# Reading a minibinder interface on a Haemonchus BAR domain

The starting design is a 67-residue minibinder, two helices joined by a short loop, lying along the helices of a BAR domain-containing protein from Haemonchus.

Target: MLEFEDRASKQKKWAQAGKAFKLYGAEIMTPEVTEIFQKAADKFIEISTDYQQVRQEIDGGFRVPLHEFNQKDVKNLKENLKKLDTAKKLLNNSRNKLKRKPDDPELKISVDVAKGVLTEQLKSAREAVSEFQKATAFFQEIALAFISTEKEINEKAHRAITDIVYSNKSTD

Starting design: MSELEEKKKEYEKKVEEVFEKNIKSKPIIRFFKEYFKDDEIDELLDNLEEVLEFEVEILYIELILED

In silico complex, binder last:
Amino acid sequence: MLEFEDRASKQKKWAQAGKAFKLYGAEIMTPEVTEIFQKAADKFIEISTDYQQVRQEIDGGFRVPLHEFNQKDVKNLKENLKKLDTAKKLLNNSRNKLKRKPDDPELKISVDVAKGVLTEQLKSAREAVSEFQKATAFFQEIALAFISTEKEINEKAHRAITDIVYSNKSTD
Amino acid sequence: MSELEEKKKEYEKKVEEVFEKNIKSKPIIRFFKEYFKDDEIDELLDNLEEVLEFEVEILYIELILED
Repeated sequence: MLEFEDRASKQKKWAQAGKAFKLYGAEIMTPEVTEIFQKAADKFIEISTDYQQVRQEIDGGFRVPLHEFNQKDVKNLKENLKKLDTAKKLLNNSRNKLKRKPDDPELKISVDVAKGVLTEQLKSAREAVSEFQKATAFFQEIALAFISTEKEINEKAHRAITDIVYSNKSTD
Repeated sequence: MSELEEKKKEYEKKVEEVFEKNIKSKPIIRFFKEYFKDDEIDELLDNLEEVLEFEVEILYIELILED
């Protein structure tokens, strides 16, 4: 299992680093070092903003839709399950009555009607399962996109640190 | 040869495919649960198990109706 830091904690840590670099840079008399610290501070604040944006995108693009799915689409699936069970029981009862009176034309019709109801409800149940599976795939796609976005922010943070190192070497 | 035995073998194969699909989908969602620690993701995992039972029931009813 991969371990990830809480995104709110990362946002705060990068913002705090940016604030500290601005404060320390203001206390340094050398213009070249002050510029390096100001550029670093700006970059750390940008990374903090990137983490804040990803958190907002996940809240709106994953958590809210998941809540709605759990409240509405799951209810529809469970209602289809209940209707399917009812239709199955109707057919079983109709078949049992026909077994007792095999030549009764009204009971033969009742079995055919019960089969029709079960067939239509089976079609509806297949559609409900299909929609549930599409939603599950959607949530999995968002999870994978999130992992990719986290990788991009980490690469950006690496480049920001690398730029500080090169700027320092250029100064001396 | 037995048409009933062939239908039973086909049903069992379809049930195995449903179980395999469910196993493949859970690891990504469990990873996301650890990251977000959200009760709604726990509910999704529970619903995945319920849907598995529902899919198996649908396959069984399809077998019965073919009689």

The binder's second helix runs along a largely hydrophobic strip, with acidic side chains reaching the target's K78, K88 and R126. Its first helix sets aromatic rings against the target's F62, F146 and I147.

All structures here are computed, so every effect on binding is a prediction rather than a measurement. Each round makes substitutions in the best binder so far, the incumbent, and is compared with it.

## The first helix's aromatics and the second helix's polar contacts

How should F32H, E50R and E55M together be classed? As affinity-reducing, by prediction. F32, on the first helix, sits against the target's F62, A143 and F146. On the second, E50 pairs with the target's K78 and E55 hydrogen-bonds to its Q133. The variant cannot be placed reliably. A more polar ring, a reversed charge and a lost hydrogen bond could each contribute.

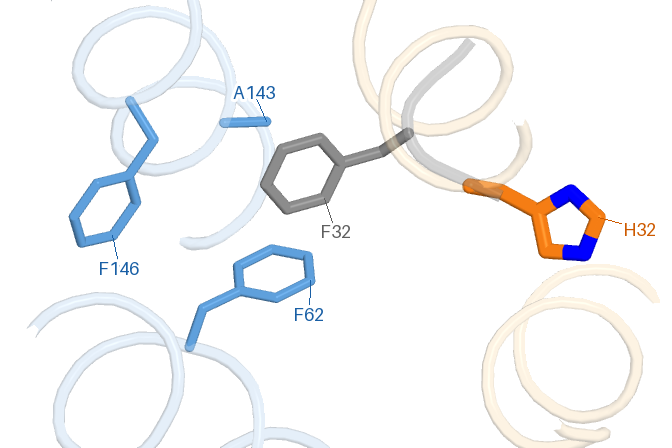
F32H beside target residues F62, A143 and F146, with the old side chain gray, the new one orange and the target's residues blue. Each close-up shows one of several predicted models, with close polar atoms joined by dashes; the text counts only contacts that most of the models share.

Do E34D and Y35N, late in the first helix, improve on the incumbent? No, they are predicted to be roughly equal. E34 only grazes the target's M1, while Y35 rests on the target's F4, R7 and F146 and hydrogen-bonds to R7. Neither shorter replacement keeps a steady contact, suggesting that this edge contributes little.

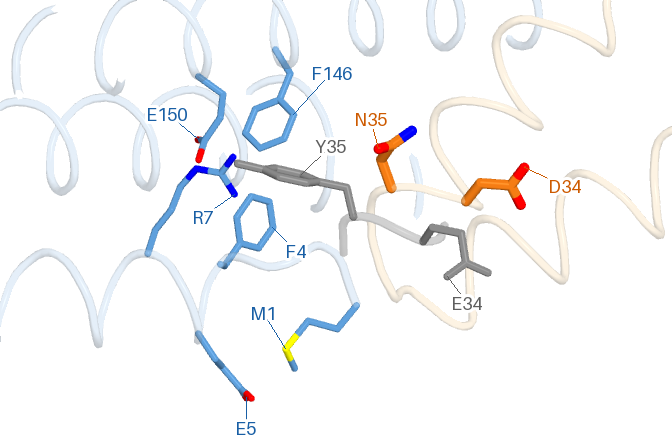
Y35N and E34D near target residues M1, F4, R7 and F146.

Which way do E40K and N47Q shift affinity? Downward, in the model. Early in the second helix, E40 hydrogen-bonds to the target's H67 and, through backbone, N70. N47 lies against the target's V74 and F132. No dependable pose emerges. Lysine cannot accept a hydrogen bond as glutamate does, and glutamine may be too long for its site.

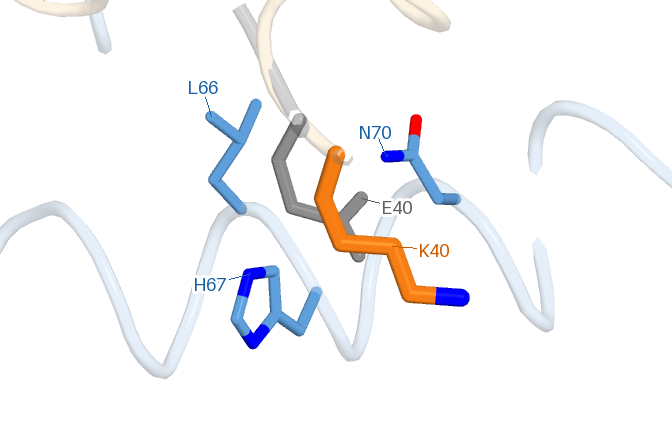
E40K with target residues L66, H67 and N70.

Should F32V with E62Y be a priority to make? No, predicted binding falls. Valine offers the target's F62 and F146 much less surface than the ring does. Tyrosine cannot keep the salt bridge that the binder's E62, late in the second helix, makes with the target's R126. The variant's position is uncertain, and either loss could matter.

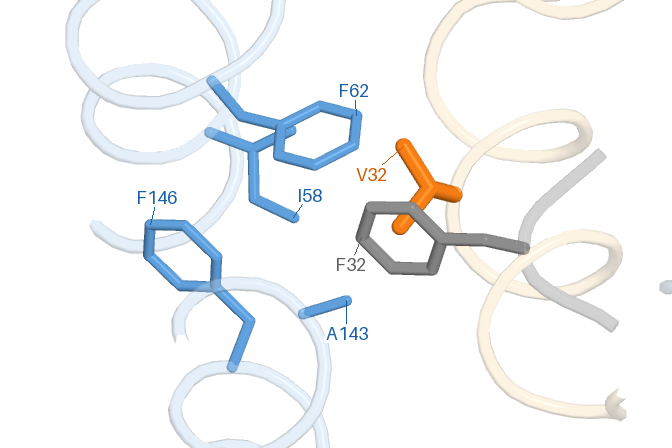
F32V among target residues I58, F62, A143 and F146.

Is binding worse or better with N47V and E57N, both on the second helix? The prediction is worse, with no clear docking arrangement. Valine puts a branched, helix-disfavoring side chain beside the target's V74 and F132, while asparagine removes the charge that pairs E57 with the target's K88.

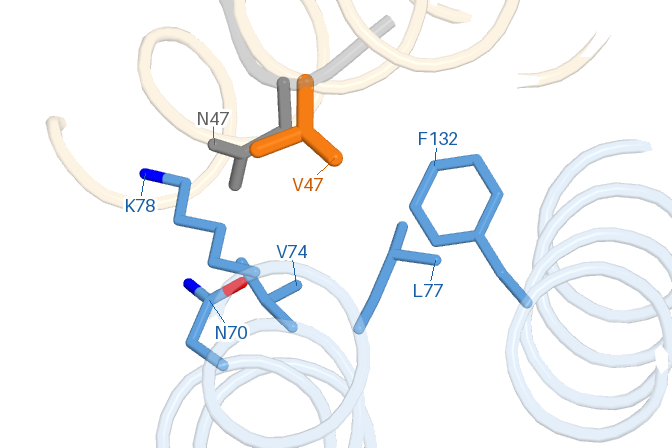
N47V with target residues N70, V74, L77, K78 and F132.

What is the effect of F32I, E55F and L65I? The set is predicted to reduce affinity, and its pose is unresolved. Isoleucine keeps position 32 hydrophobic but loses the flat ring. Phenylalanine gives up E55's hydrogen bond to the target's Q133, and L65I reshapes the second helix's end, beside the target's L118. Hydrophobicity alone seems insufficient for this surface.

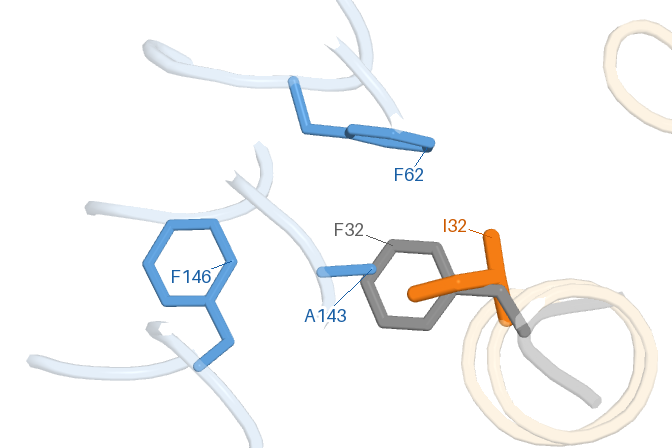
F32I facing target residues F62, A143 and F146.

## Along the second helix and into the loop

Is I41M with I61E a step up from the incumbent? No, the two designs come out about level in predicted binding. Early in the helix, methionine keeps I41's contact with the target's F62 and adds its L66. Near the other end, I61 meets the target's L84, K88, L118 and L122. Glutamate lets go of L84 and L118 but forms a salt bridge with K88, which may compensate.

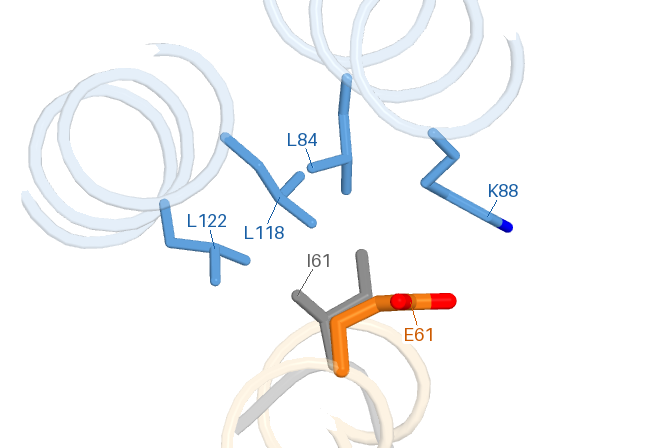
I61E with target residues L84, K88, L118 and L122.

Where do L44K, E55R and I58V send affinity? It likely drops. The binder's L44 nestles against the target's L66 and F69, an unwelcoming place for a charge. Arginine reverses the charge near the target's Q133, and valine shortens the side chain meeting its L122 and A125. With no trustworthy pose, these explanations remain inferences.

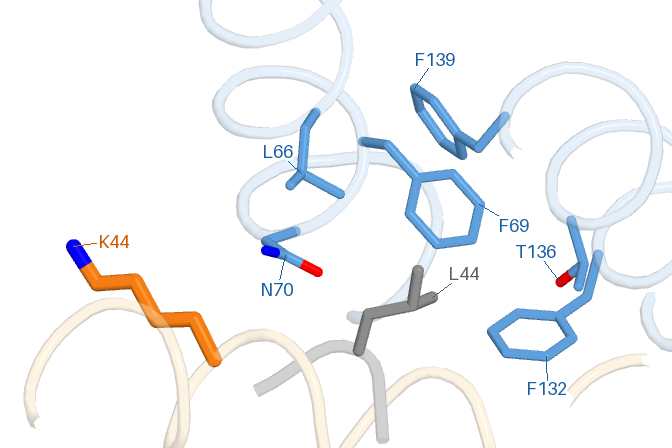
L44K, with the variant laid onto the earlier design's pose, near target residues L66, F69 and F132.

Do V51D, I58T and L65Q deserve priority? No, binding is expected to fall sharply, and the variant finds no convincing placement. All three make hydrophobic positions on the second helix polar. V51 faces the target's L77 and F132, the binder's I58 faces L122 and A125, and L65 faces L118. Burying polar groups there would probably strip away their water without supplying new partners.

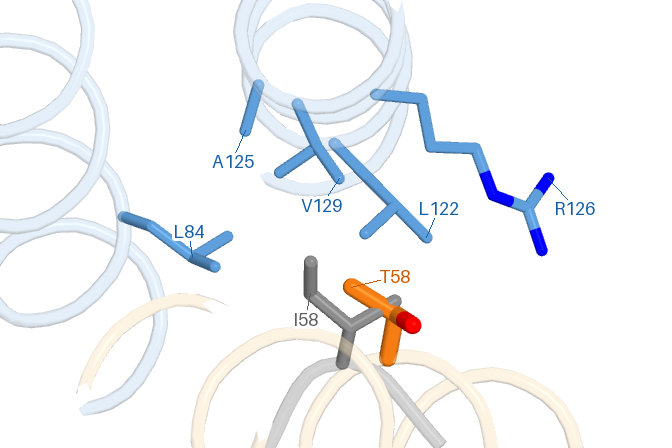
I58T with target residues L84, L122, A125, R126 and V129.

Do F36V, D38Q and V51N make binding worse or better? Worse, as modelled. F36 closes the first helix against the target's I58, and D38, in the loop, pairs with the target's R63. The substitutions shrink the first, neutralize the second and again make V51 polar. The pose is too uncertain to show which matters most.

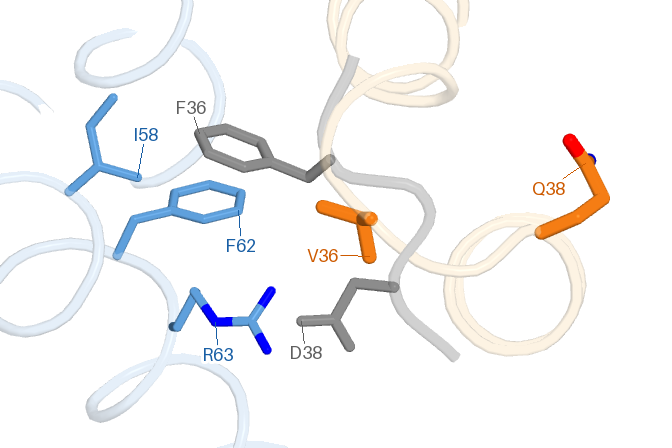
F36V and D38Q, with the variant laid onto the earlier design's pose, beside target residues I58, F62 and R63.

## Around the target's K88

Where do E57N and L65E belong? Among the affinity-neutral changes, by prediction. Asparagine gives up the salt bridge to the target's K88 and only brushes its L81. Glutamate at 65 leaves the target's L118 and takes over the pairing with K88, so the charge may simply have moved along the helix. E57N is tolerated here, which casts some suspicion on N47V in their earlier pairing.

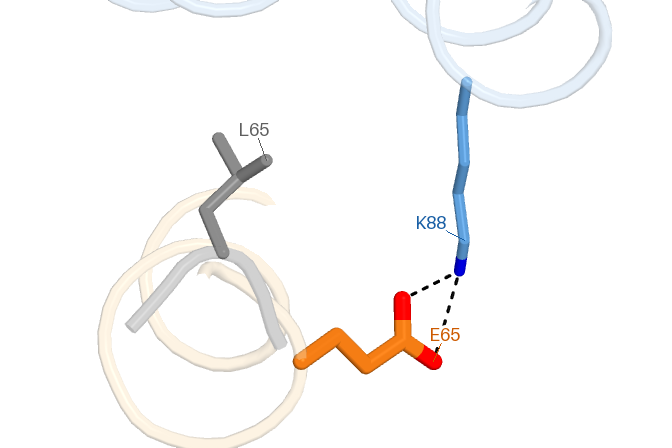
L65E and the target's K88, with the old binder laid onto the new pose.

Does F54V, midway along the second helix, beat the incumbent? No, predicted binding is about equal. The ring spans the target's L77, N80, L81, A125 and V129, whereas valine keeps only L81 and V129. Small gains elsewhere, including a backbone hydrogen bond from the binder's F36 to the target's R63, may offset the loss.

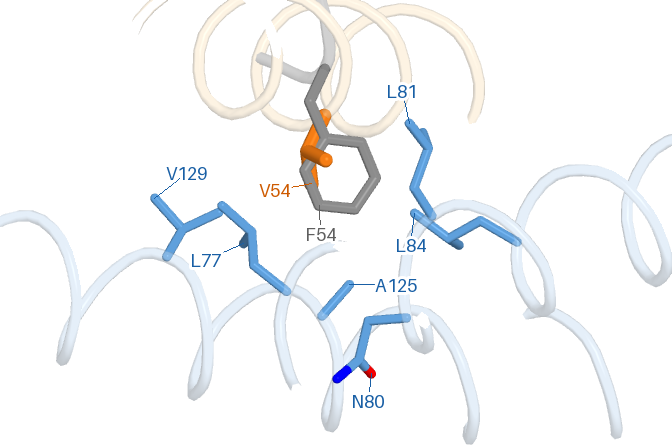
F54V among target residues L77, N80, L81, A125 and V129.

In which direction does L65F move affinity? Neither; it is likely unchanged. At the second helix's end, leucine touches the target's L118, and phenylalanine extends to its K88, L91, N92 and R95. Some packing fades elsewhere, including the binder's I58 against the target's L122. Extra contact at this fringe apparently brings no net gain.

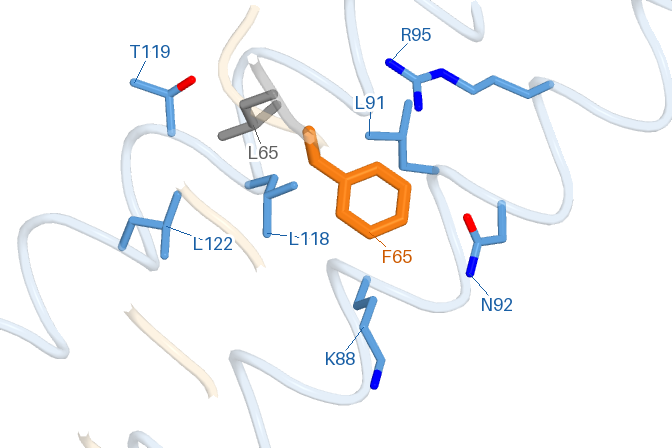
L65F with target residues K88, L91, N92, R95 and L118.

Should F31E with E57F be high on the list to make? Yes, predicted binding rises substantially, and this becomes the incumbent. On the first helix, glutamate gives up F31's contact with the target's F4, keeps its I147 and gains a salt bridge to K151. On the second, phenylalanine trades E57's salt bridge for packing against the target's L81, L84, D85 and K88.

Each new side chain seems suited to its surroundings: an acid beside a lysine, and a ring over leucines and a lysine's hydrocarbon stem. The binder's Y35 also shifts from the target's F146 toward I147 and E150. Neither substitution is tested alone, so they share the credit.

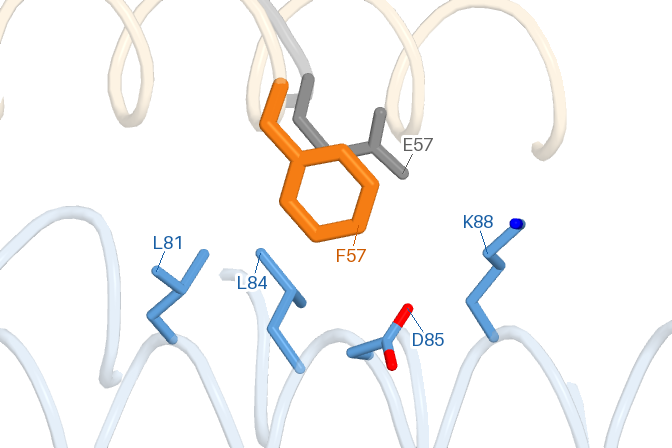
E57F against target residues L81, L84, D85 and K88.

Is binding worse or better with I61V, a turn beyond F57? Neither, the model suggests. Valine keeps isoleucine's contacts with the target's L84, K88, L118 and L122, so the extra carbon looks dispensable. The incumbent retains I61.

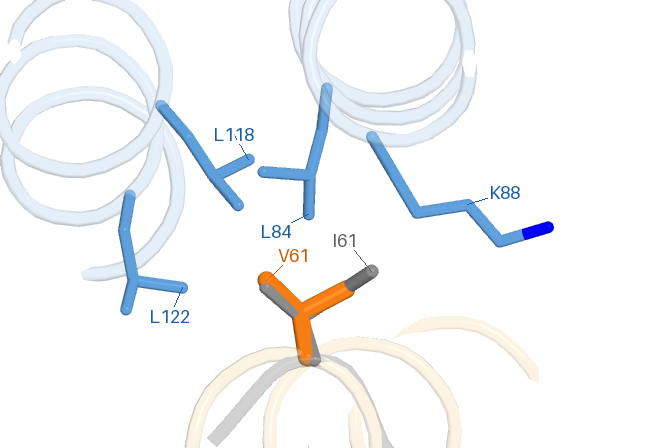
I61V with target residues L84, K88, L118 and L122.

## Around the target's F62 and F139

What kind of change is I29F, on the first helix? A predicted affinity-enhancing one, and it is carried forward. Isoleucine touches the target's Q140, while phenylalanine also reaches its T136, F139 and A143. The larger ring probably covers hydrophobic surface that isoleucine leaves open. As the only substitution in this round, it earns the credit.

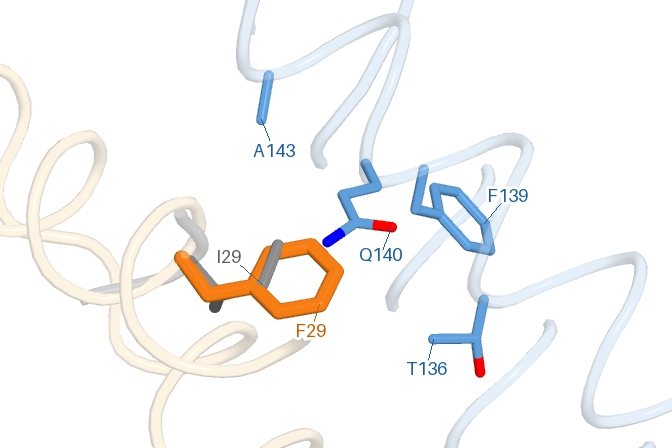
I29F with target residues T136, F139, Q140 and A143.

Do F19R, K37G and L44M improve on the incumbent? Yes, an improvement is predicted, and all three are kept. Position 19, on the first helix, makes no lasting target contact either way, so contacts cannot explain any effect it has. In the loop, K37 skims the target's R7 and R63, whereas glycine makes a backbone hydrogen bond to R63, perhaps helped by its flexibility.

Methionine at 44 keeps the target's L66 and F69 and adds F132 and T136. Like the lysine tried earlier it is long and flexible, but it carries no charge into this hydrophobic patch. The individual contributions cannot be separated.

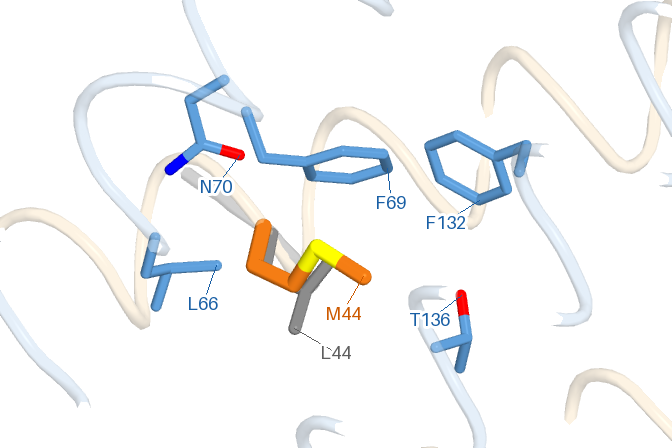
L44M among target residues L66, F69, F132 and T136.

Which way does F32L take affinity? Steeply downward, by prediction. In the incumbent, F32 touches the target's I58, F62, A143, F146 and I147. Leucine loses I58 and F146, and the neighboring salt bridge between the binder's E31 and the target's K151 disappears too. This isolated change suggests that the site needs the ring's size and shape, consistent with the setbacks involving histidine, valine and isoleucine.

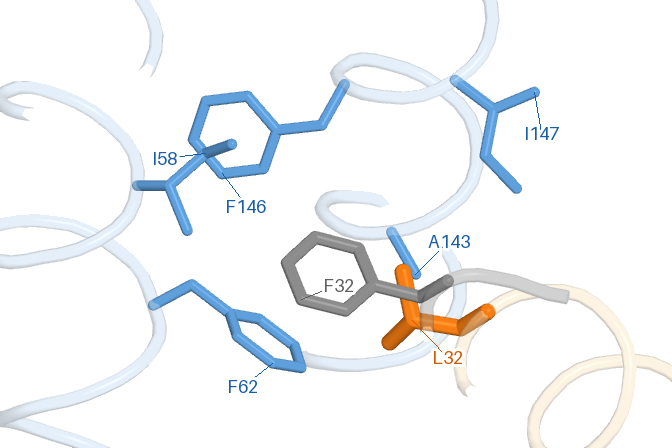
F32L with target residues I58, F62, A143, F146 and I147.

## What this target wants

The best design carries F19R, I29F, F31E, K37G, L44M and E57F. It has a confidently modelled interface and is predicted to bind far better than the start.

Final design: MSELEEKKKEYEKKVEEVREKNIKSKPIFREFKEYFGDDEIDEMLDNLEEVLEFEVFILYIELILED

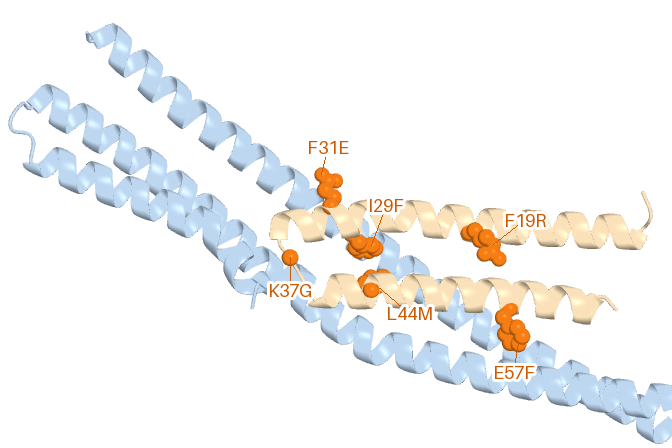
The whole final complex, with the target pale blue, the binder pale orange and side chains that differ from the start as orange spheres.

The predictions most clearly favor phenylalanine at binder positions 32 and 29, against the target's F62 and F146 and its F139, respectively. They also favor a ring at 57, over the target's L81 and L84, together with glutamate at 31, beside its K151. Methionine at 44 and glycine at 37 are supported as part of a group.

Evidence from combined substitutions favors keeping the binder's V51 and I58 hydrophobic, F36 large, and D38, E40, N47, E50, E55 and E62 as they are. Positions 34, 35, 41, 54, 61 and 65 look more forgiving. Above all, the predictions argue against shrinking F32 or putting charged and polar groups into the hydrophobic stripe formed by binder positions 44, 51 and 58.